Target, a bacterial cyclase: MPRIVITHAVQDVDRWLWGKTERPAGLPGATEVTDLVALDGSRHAAVMFDIDDLEAFKALLSSVPPEMAAQAESHGVIMPMTVYVEA

Starting design, an 82-residue minibinder: SKPPAAVLFMILGPDKYGLRVGDKVREVTMPDSEFDKLVDEYNKDYAEIEKNRTGDPEEYRKKILKAGEKTLDKAIKIAEAQ

The predicted pose of the binder on its target:
């Protein structure tokens, strides 16, 4: 299962962290979901996880469901997101 | 399902930012430090709304949109002063 890292700015770090329990449900096929915050305390965050179907995940990114977009907004995500995949 | 997004901030490039409030979308030019201040001010409004929320989703959305509109007006004024 390749590992994914998604990075983005956030409006507020605490708001992002309060979304921790909701976040796995918004990432179909993801396991080992881990939240990261910028070491320097700036408004940047990341989430990393293992994905069971990389091609399905790529398709999801190309056409993000409204529910996923709304959840990202509720957690204070500032667009855009940058996505990395394990090489 | 979650209600439609109300307030969205966007980073579009150096000194270039986007803000959507309900159906209104604006792209503005301002220094990064001014954008950070704008987000800080919105965060204070957001925190007060969360502190006082009653669980009524329509009331919550109305308050978030009002805060977003105030933030958008400030963003336009800051950008016009550049």
């Amino acid at each position: 299962m390749p590992r994914i890292v998604i990075t983005h700015a956030v409006q507020d770090v605490d708001r992002w962290l309060w979304g921790k329990t909701e976040r796995p449900a918004g990432l179909p096929g993801a396991t080992e979901v881990t939240d990261l915050v910028a070491l320097d305390g700036s408004r940047h965050a990341a989430v990393m996880f293992d994905i069971d179907d990389l091609e399905a995940f790529k398709a999801l990114l190309s056409s993000v469901p409204p529910e996923m977009a709304a959840q990202a907004e509720s957690h204070g995500v500032i667009m855009p997101m940058t996505v990395y995949v394990e090489a | 399902s979650k209600p439609p997004a109300a307030v969205l901030f966007m980073i579009l490039g150096p000194d270039k930012y986007g803000l959507r409030v309900g159906d209104k979308v604006r792209e503005v030019t301002m220094p990064d430090s001014e954008f950070d201040k704008l987000v800080d001010e919105y965060n204070k409004d957001y925190a007060e709304i969360e502190k006082n929320r009653t669980g009524d989703p329509e009331e919550y959305r109305k308050k978030i949109l009002k805060a977003g509109e105030k933030t958008l007006d400030k963003a336009i004024k800051i950008a016009e002063a550049q």

The site combines target loop residues, including Q11, R43, I78 and M79, with helical residues such as R15, E22, A70 and E73. The binder's first strand runs along target I78 and M79, while its first helix faces target Q11, R15 and R43. All structures and binding effects here, however plausible, are computed predictions rather than measurements. Each mutant is made from the best design so far, called the reference, and compared with it.

What does M10E do in the first strand, where M10 only grazes target I78 and M79?

Prediction: It greatly destabilizes the complex, and no reliable binding mode emerges. A charge may be costly beside these nonpolar side chains.

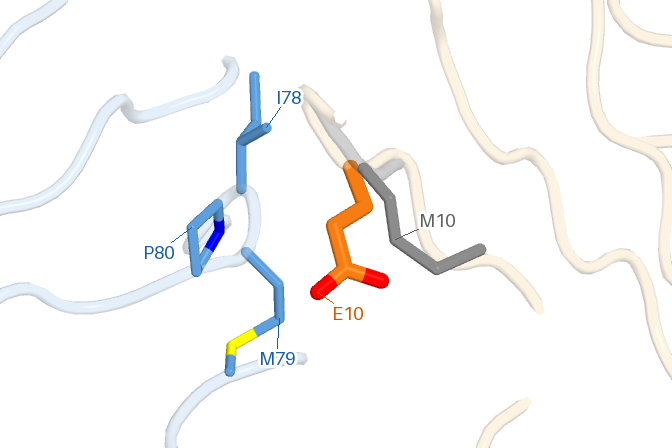
M10E overlaid on the reference pose near target I78, M79 and P80, with the old side chain gray, the new one orange and target residues blue. Each close-up shows one of several predicted models, with close polar atoms joined by dashes; some don't hold up in repeat predictions, and the text doesn't count them.

Binder V7 hydrogen-bonds through its backbone to target E73, and binder N43 bonds to the backbone of target Q11. What happens with V7Q+N43S?

Prediction: The pair is strongly destabilizing and leaves the binder's placement uncertain. Serine may be too short to reach target Q11, though either substitution could be responsible.

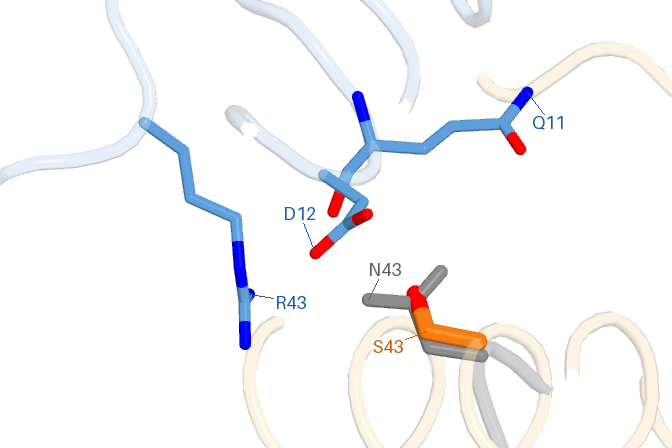
N43S overlaid on the reference pose near target Q11, D12 and R43.

How does Y46R fare, given that Y46 in the first helix rests against target R15?

Prediction: The complex is destabilized, with no dependable pose. Arginine probably trades aromatic packing for repulsion between two positive charges.

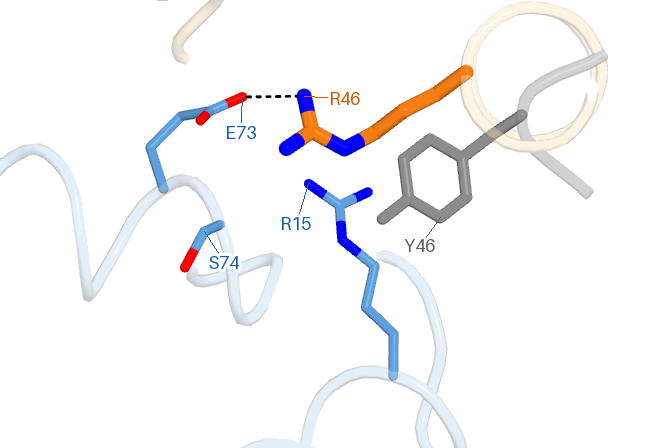
Y46R with target R15, E73 and S74.

What about Y42W, at a helix position that lightly brushes target Q11 and R15?

Prediction: Stability is about the same, and the substitution is not kept. The binder sits differently, with W42 against target M79, so the new contact may simply offset others.

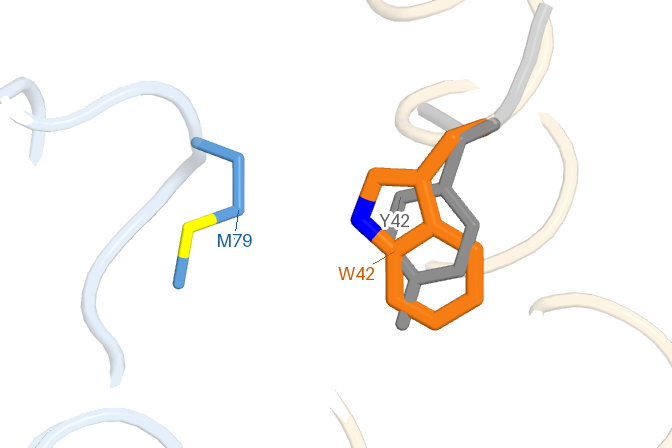
Y42W near target M79, with the old binder overlaid on the new pose.

What follows from N43L, which replaces the amide bonded to the backbone of target Q11?

Prediction: The complex is heavily destabilized and has no clear arrangement. Leucine is similar in size to asparagine, but its side chain cannot hydrogen-bond, which suggests that polarity matters here.

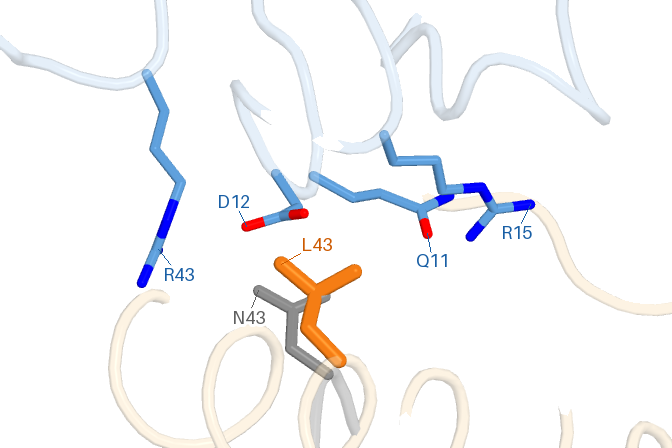
N43L overlaid on the reference pose near target Q11, D12, R15 and R43.

Binder F9 contacts target Q11 and I78 and pairs backbones with target M79, while binder M10 makes only glancing contact. What does F9M+M10V do?

Prediction: It sharply destabilizes the complex, leaving the pose unresolved. Losing the aromatic ring is a plausible cause, but the two effects cannot be separated.

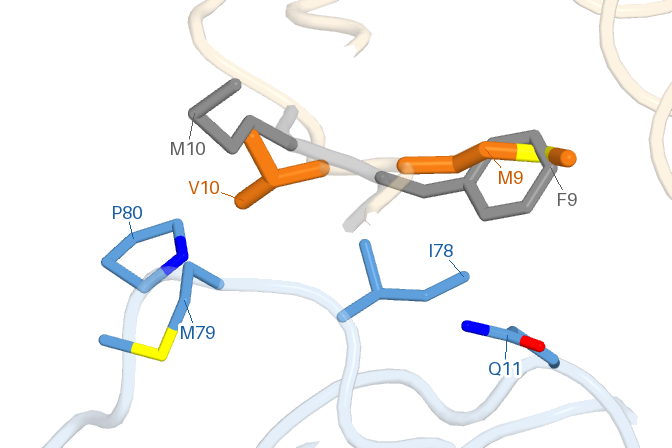
F9M+M10V overlaid on the reference pose near target Q11, I78 and M79.

Binder I11 lies against target I78 and shares a backbone hydrogen bond with target M79. How does I11V compare?

Prediction: Destabilization is large, and the binder cannot be placed reliably. Valine is just one carbon smaller, so close packing may be needed to support the backbone pairing.

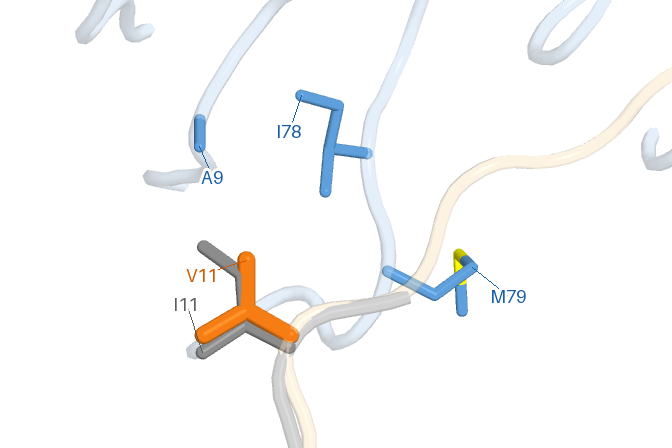
I11V overlaid on the reference pose near target A9, I78 and M79.

What is the effect of V7R, at the strand residue whose backbone bonds to target E73?

Prediction: It strongly destabilizes the complex, and no convincing pose remains. A backbone contact does not explain this, but valine's preference for strands may help hold the local shape.

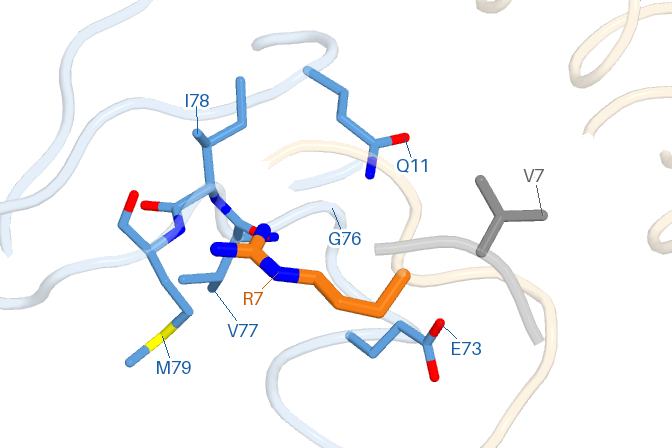
V7R overlaid on the reference pose near target Q11, E73, V77 and I78.

Binder P31 sits in a loop and has no lasting contact with the target. What comes of P31T?

Prediction: The complex is stabilized, and this mutant becomes the reference. T31 makes no steady contact either, but binder F35 now meets target I78. Replacing the rigid proline may let the neighbouring helix settle differently.

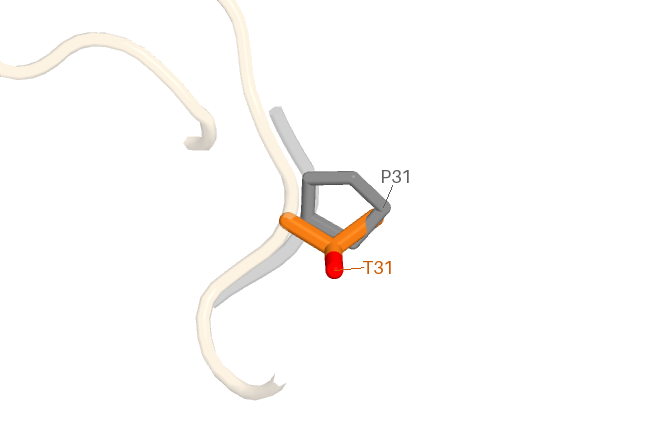
P31T, with no target residue close enough to draw.

In this reference, binder Y42 leans on target Q11. What does Y42D change?

Prediction: It stabilizes the complex and is carried forward. D42 hydrogen-bonds to target Q11, and its charge probably suits nearby target R15. Binder L8 gains packing and binder R20 a salt bridge with target E73, while binder M10 settles against target M79. Binder N43 loses its bond to the target Q11 backbone.

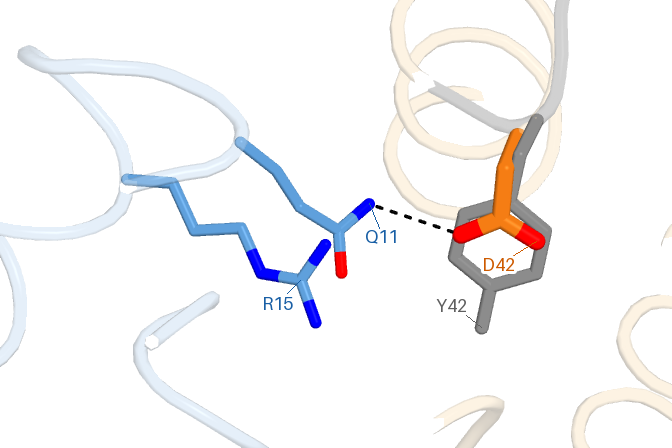
Y42D with target Q11 and R15.

With T31 and D42 in place, binder I11 still contacts target I78 and M79. How does I11V fare now?

Prediction: Again the complex is greatly destabilized and the pose uncertain. The same result in two backgrounds points to a need for isoleucine's extra reach.

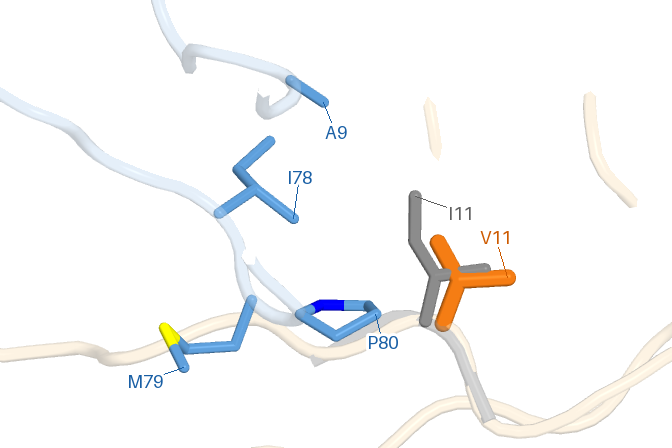
I11V overlaid on the reference pose near target A9, I78, M79 and P80.

What happens with L8Y, where the strand's leucine touches target E73 and M79?

Prediction: The complex is markedly destabilized, although Y8 touches the same two residues. Binder V39 leaves target I78, and binder N43 exchanges its contacts with target D12 and R15 for hydrogen bonds to target Q11. The bulkier ring may disturb how strand and helix fit the target together.

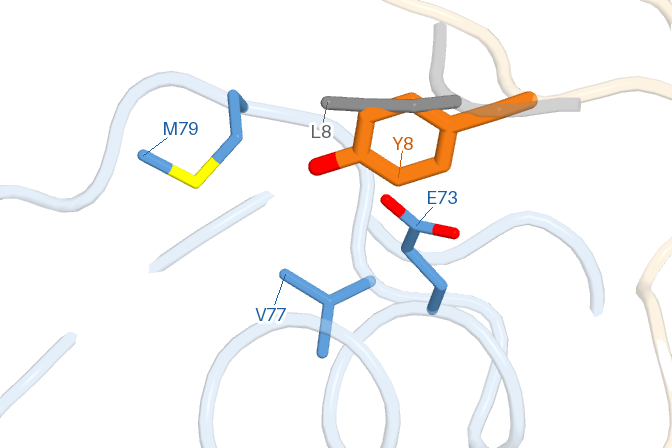
L8Y with target E73, V77 and M79.

Binder P3, in a loop, skims target A70, while binder I11 holds to target I78 and M79. What does P3N+I11R give?

Prediction: A severely destabilized complex results, with no trustworthy pose. Arginine beside nonpolar target I78 is the likelier cause, though this pair alone cannot show that.

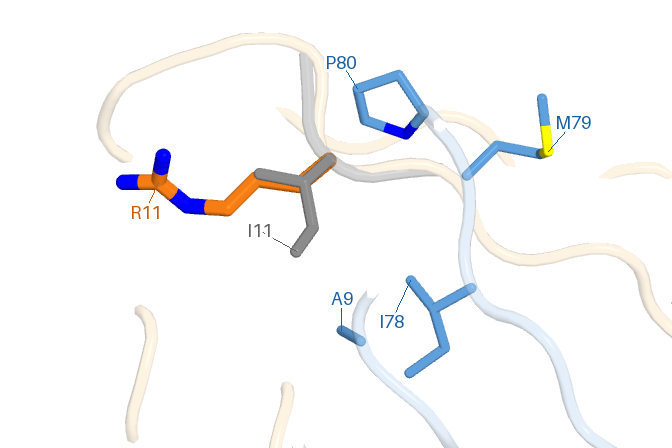
I11R overlaid on the reference pose near target A9, I78, M79 and P80.

Binder N43 now touches target D12 and hydrogen-bonds to target R15. What about N43V?

Prediction: It greatly destabilizes the complex, and the binding mode is unclear. Valine cannot supply the side-chain hydrogen bond, and its branching may also suit the helix poorly.

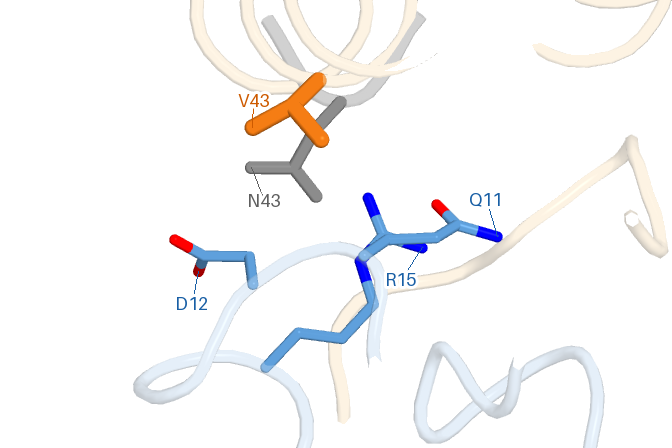
N43V with target Q11, D12 and R15.

How does P3V compare, at the proline that skims target A70?

Prediction: Stability is essentially unchanged, and the reference keeps proline. V3 makes the same faint contact, suggesting that this position contributes little.

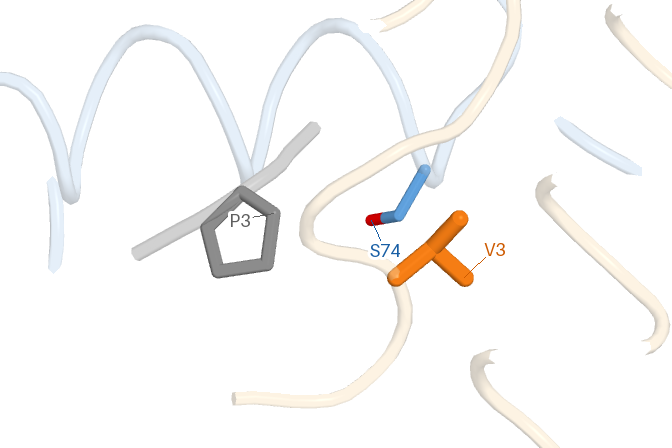
P3V near target S74, with the old binder overlaid on the new pose.

Binder D36 forms a salt bridge with target R43, and binder Y46 rests on target R15 while bonding to the target S74 backbone. What does D36H+Y46S do?

Prediction: Together they strongly destabilize the complex, leaving no settled pose. The helix presumably loses both a charge pair and a broad packing surface, in unknown shares.

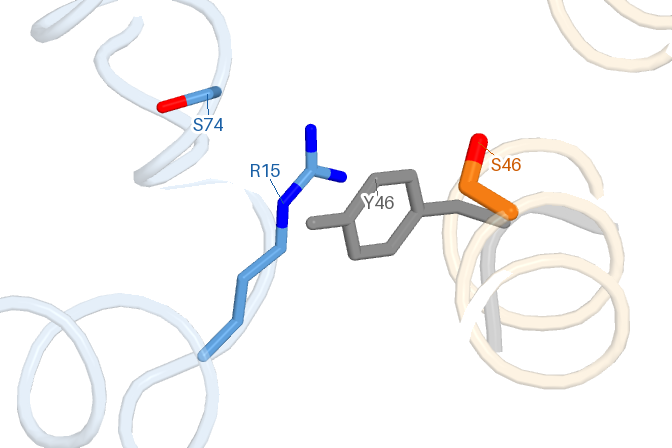
Y46S overlaid on the reference pose near target R15 and S74.

What does I11R do alone, replacing the isoleucine that contacts target I78 and M79?

Prediction: It is enough to destabilize the complex greatly. R11 keeps the backbone bond to target M79 but loses the packing against target I78. The pose shifts, parting binder D36 from target R43 and binder N43 from target D12. Backbone pairing apparently needs a fitting side chain too.

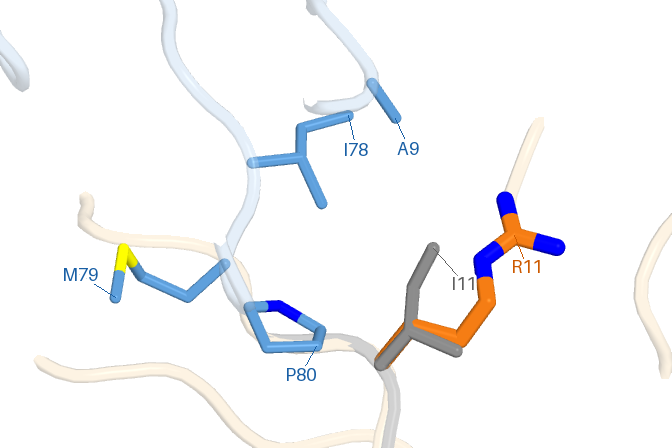
I11R with target A9, I78, M79 and P80.

What about I11S+D42Y, which changes that same isoleucine and the aspartate bonded to target Q11?

Prediction: The complex is heavily destabilized. In a different pose, S11 only grazes target M81 and Y42 only grazes target M79. Both substitutions may contribute, since one removes nonpolar bulk and the other reverses an earlier gain.

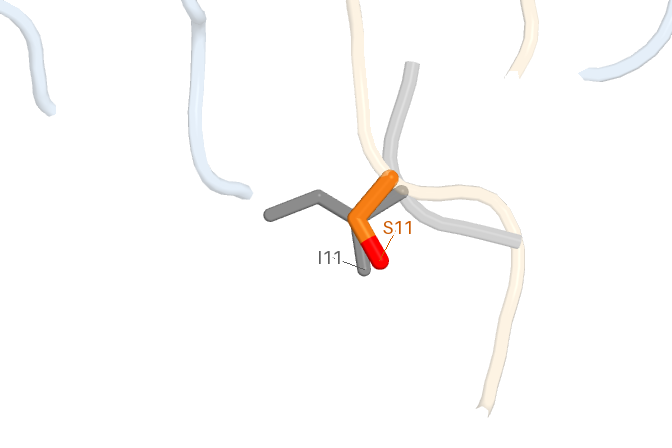
I11S with the old binder overlaid on the new pose and no target residue close enough to draw.

Binder D15 lies in a loop without steady target contact, and binder Y46 meets target R15 and the target S74 backbone. What comes of D15G+Y46F?

Prediction: The pair stabilizes the complex and joins the reference. F46 lacks the hydrogen-bonding hydroxyl but nestles among target R15, W18 and S74, while G15 makes no lasting contact. As the pose shifts, binder A6 and L8 gain packing with target A69 and A72 respectively, and the binder V7 backbone bonds to target E73. Binder R20 and D40 lose their salt bridges, and binder V39 leaves target I78. A better-seated ring could explain the gain, but neither substitution is tested alone.

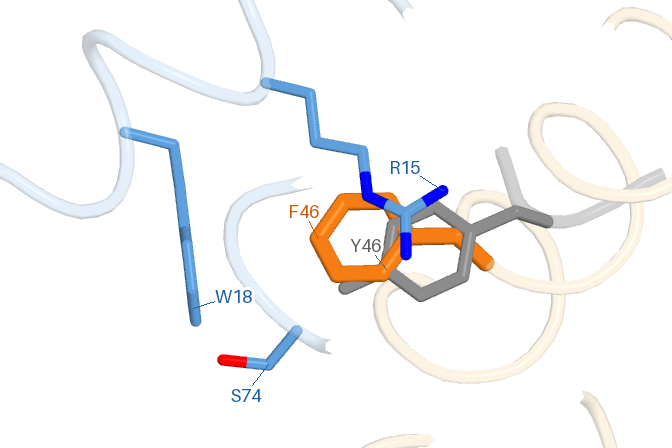
Y46F with target R15, W18 and S74.

The best design overall carries D15G+P31T+Y42D+Y46F. It is predicted to form a far more stable complex than the starting design, with a confidently modelled interface.

Final design: SKPPAAVLFMILGPGKYGLRVGDKVREVTMTDSEFDKLVDEDNKDFAEIEKNRTGDPEEYRKKILKAGEKTLDKAIKIAEAQ

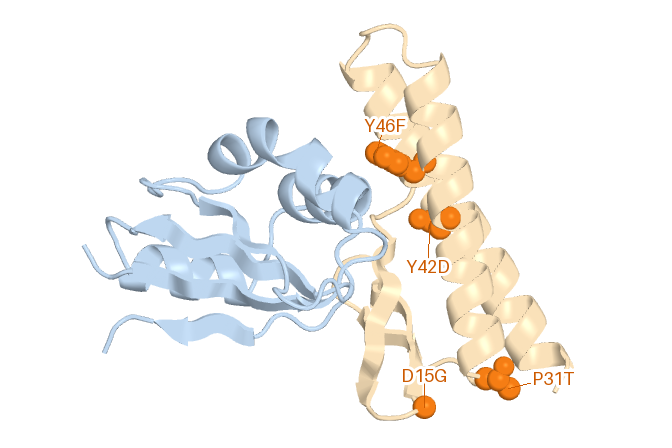
The final complex, with the target pale blue, the binder pale orange and side chains that differ from the start as orange spheres.

What does this target want from a binder?

The predictions favor a strand that pairs with the backbone of target M79 through binder F9 and I11, with both side chains against target I78. Isoleucine is preferred at binder position 11, where even valine is costly. Binder V7 offers its backbone to target E73, and binder L8 fits among target A72, E73, V77 and M79.

On the first helix, they favor polar contacts followed by an aromatic ring. Binder D36 pairs with target R43, binder D42 and N43 both engage target Q11 and R15, and binder F46 lies against target R15, W18 and S74. Loops outside the interface can also matter, as P31T suggests.

The predictions argue against glutamate at binder position 10, arginine at 7, 11 or 46, tyrosine at 8, a smaller side chain at 11, and nonpolar replacements for binder N43.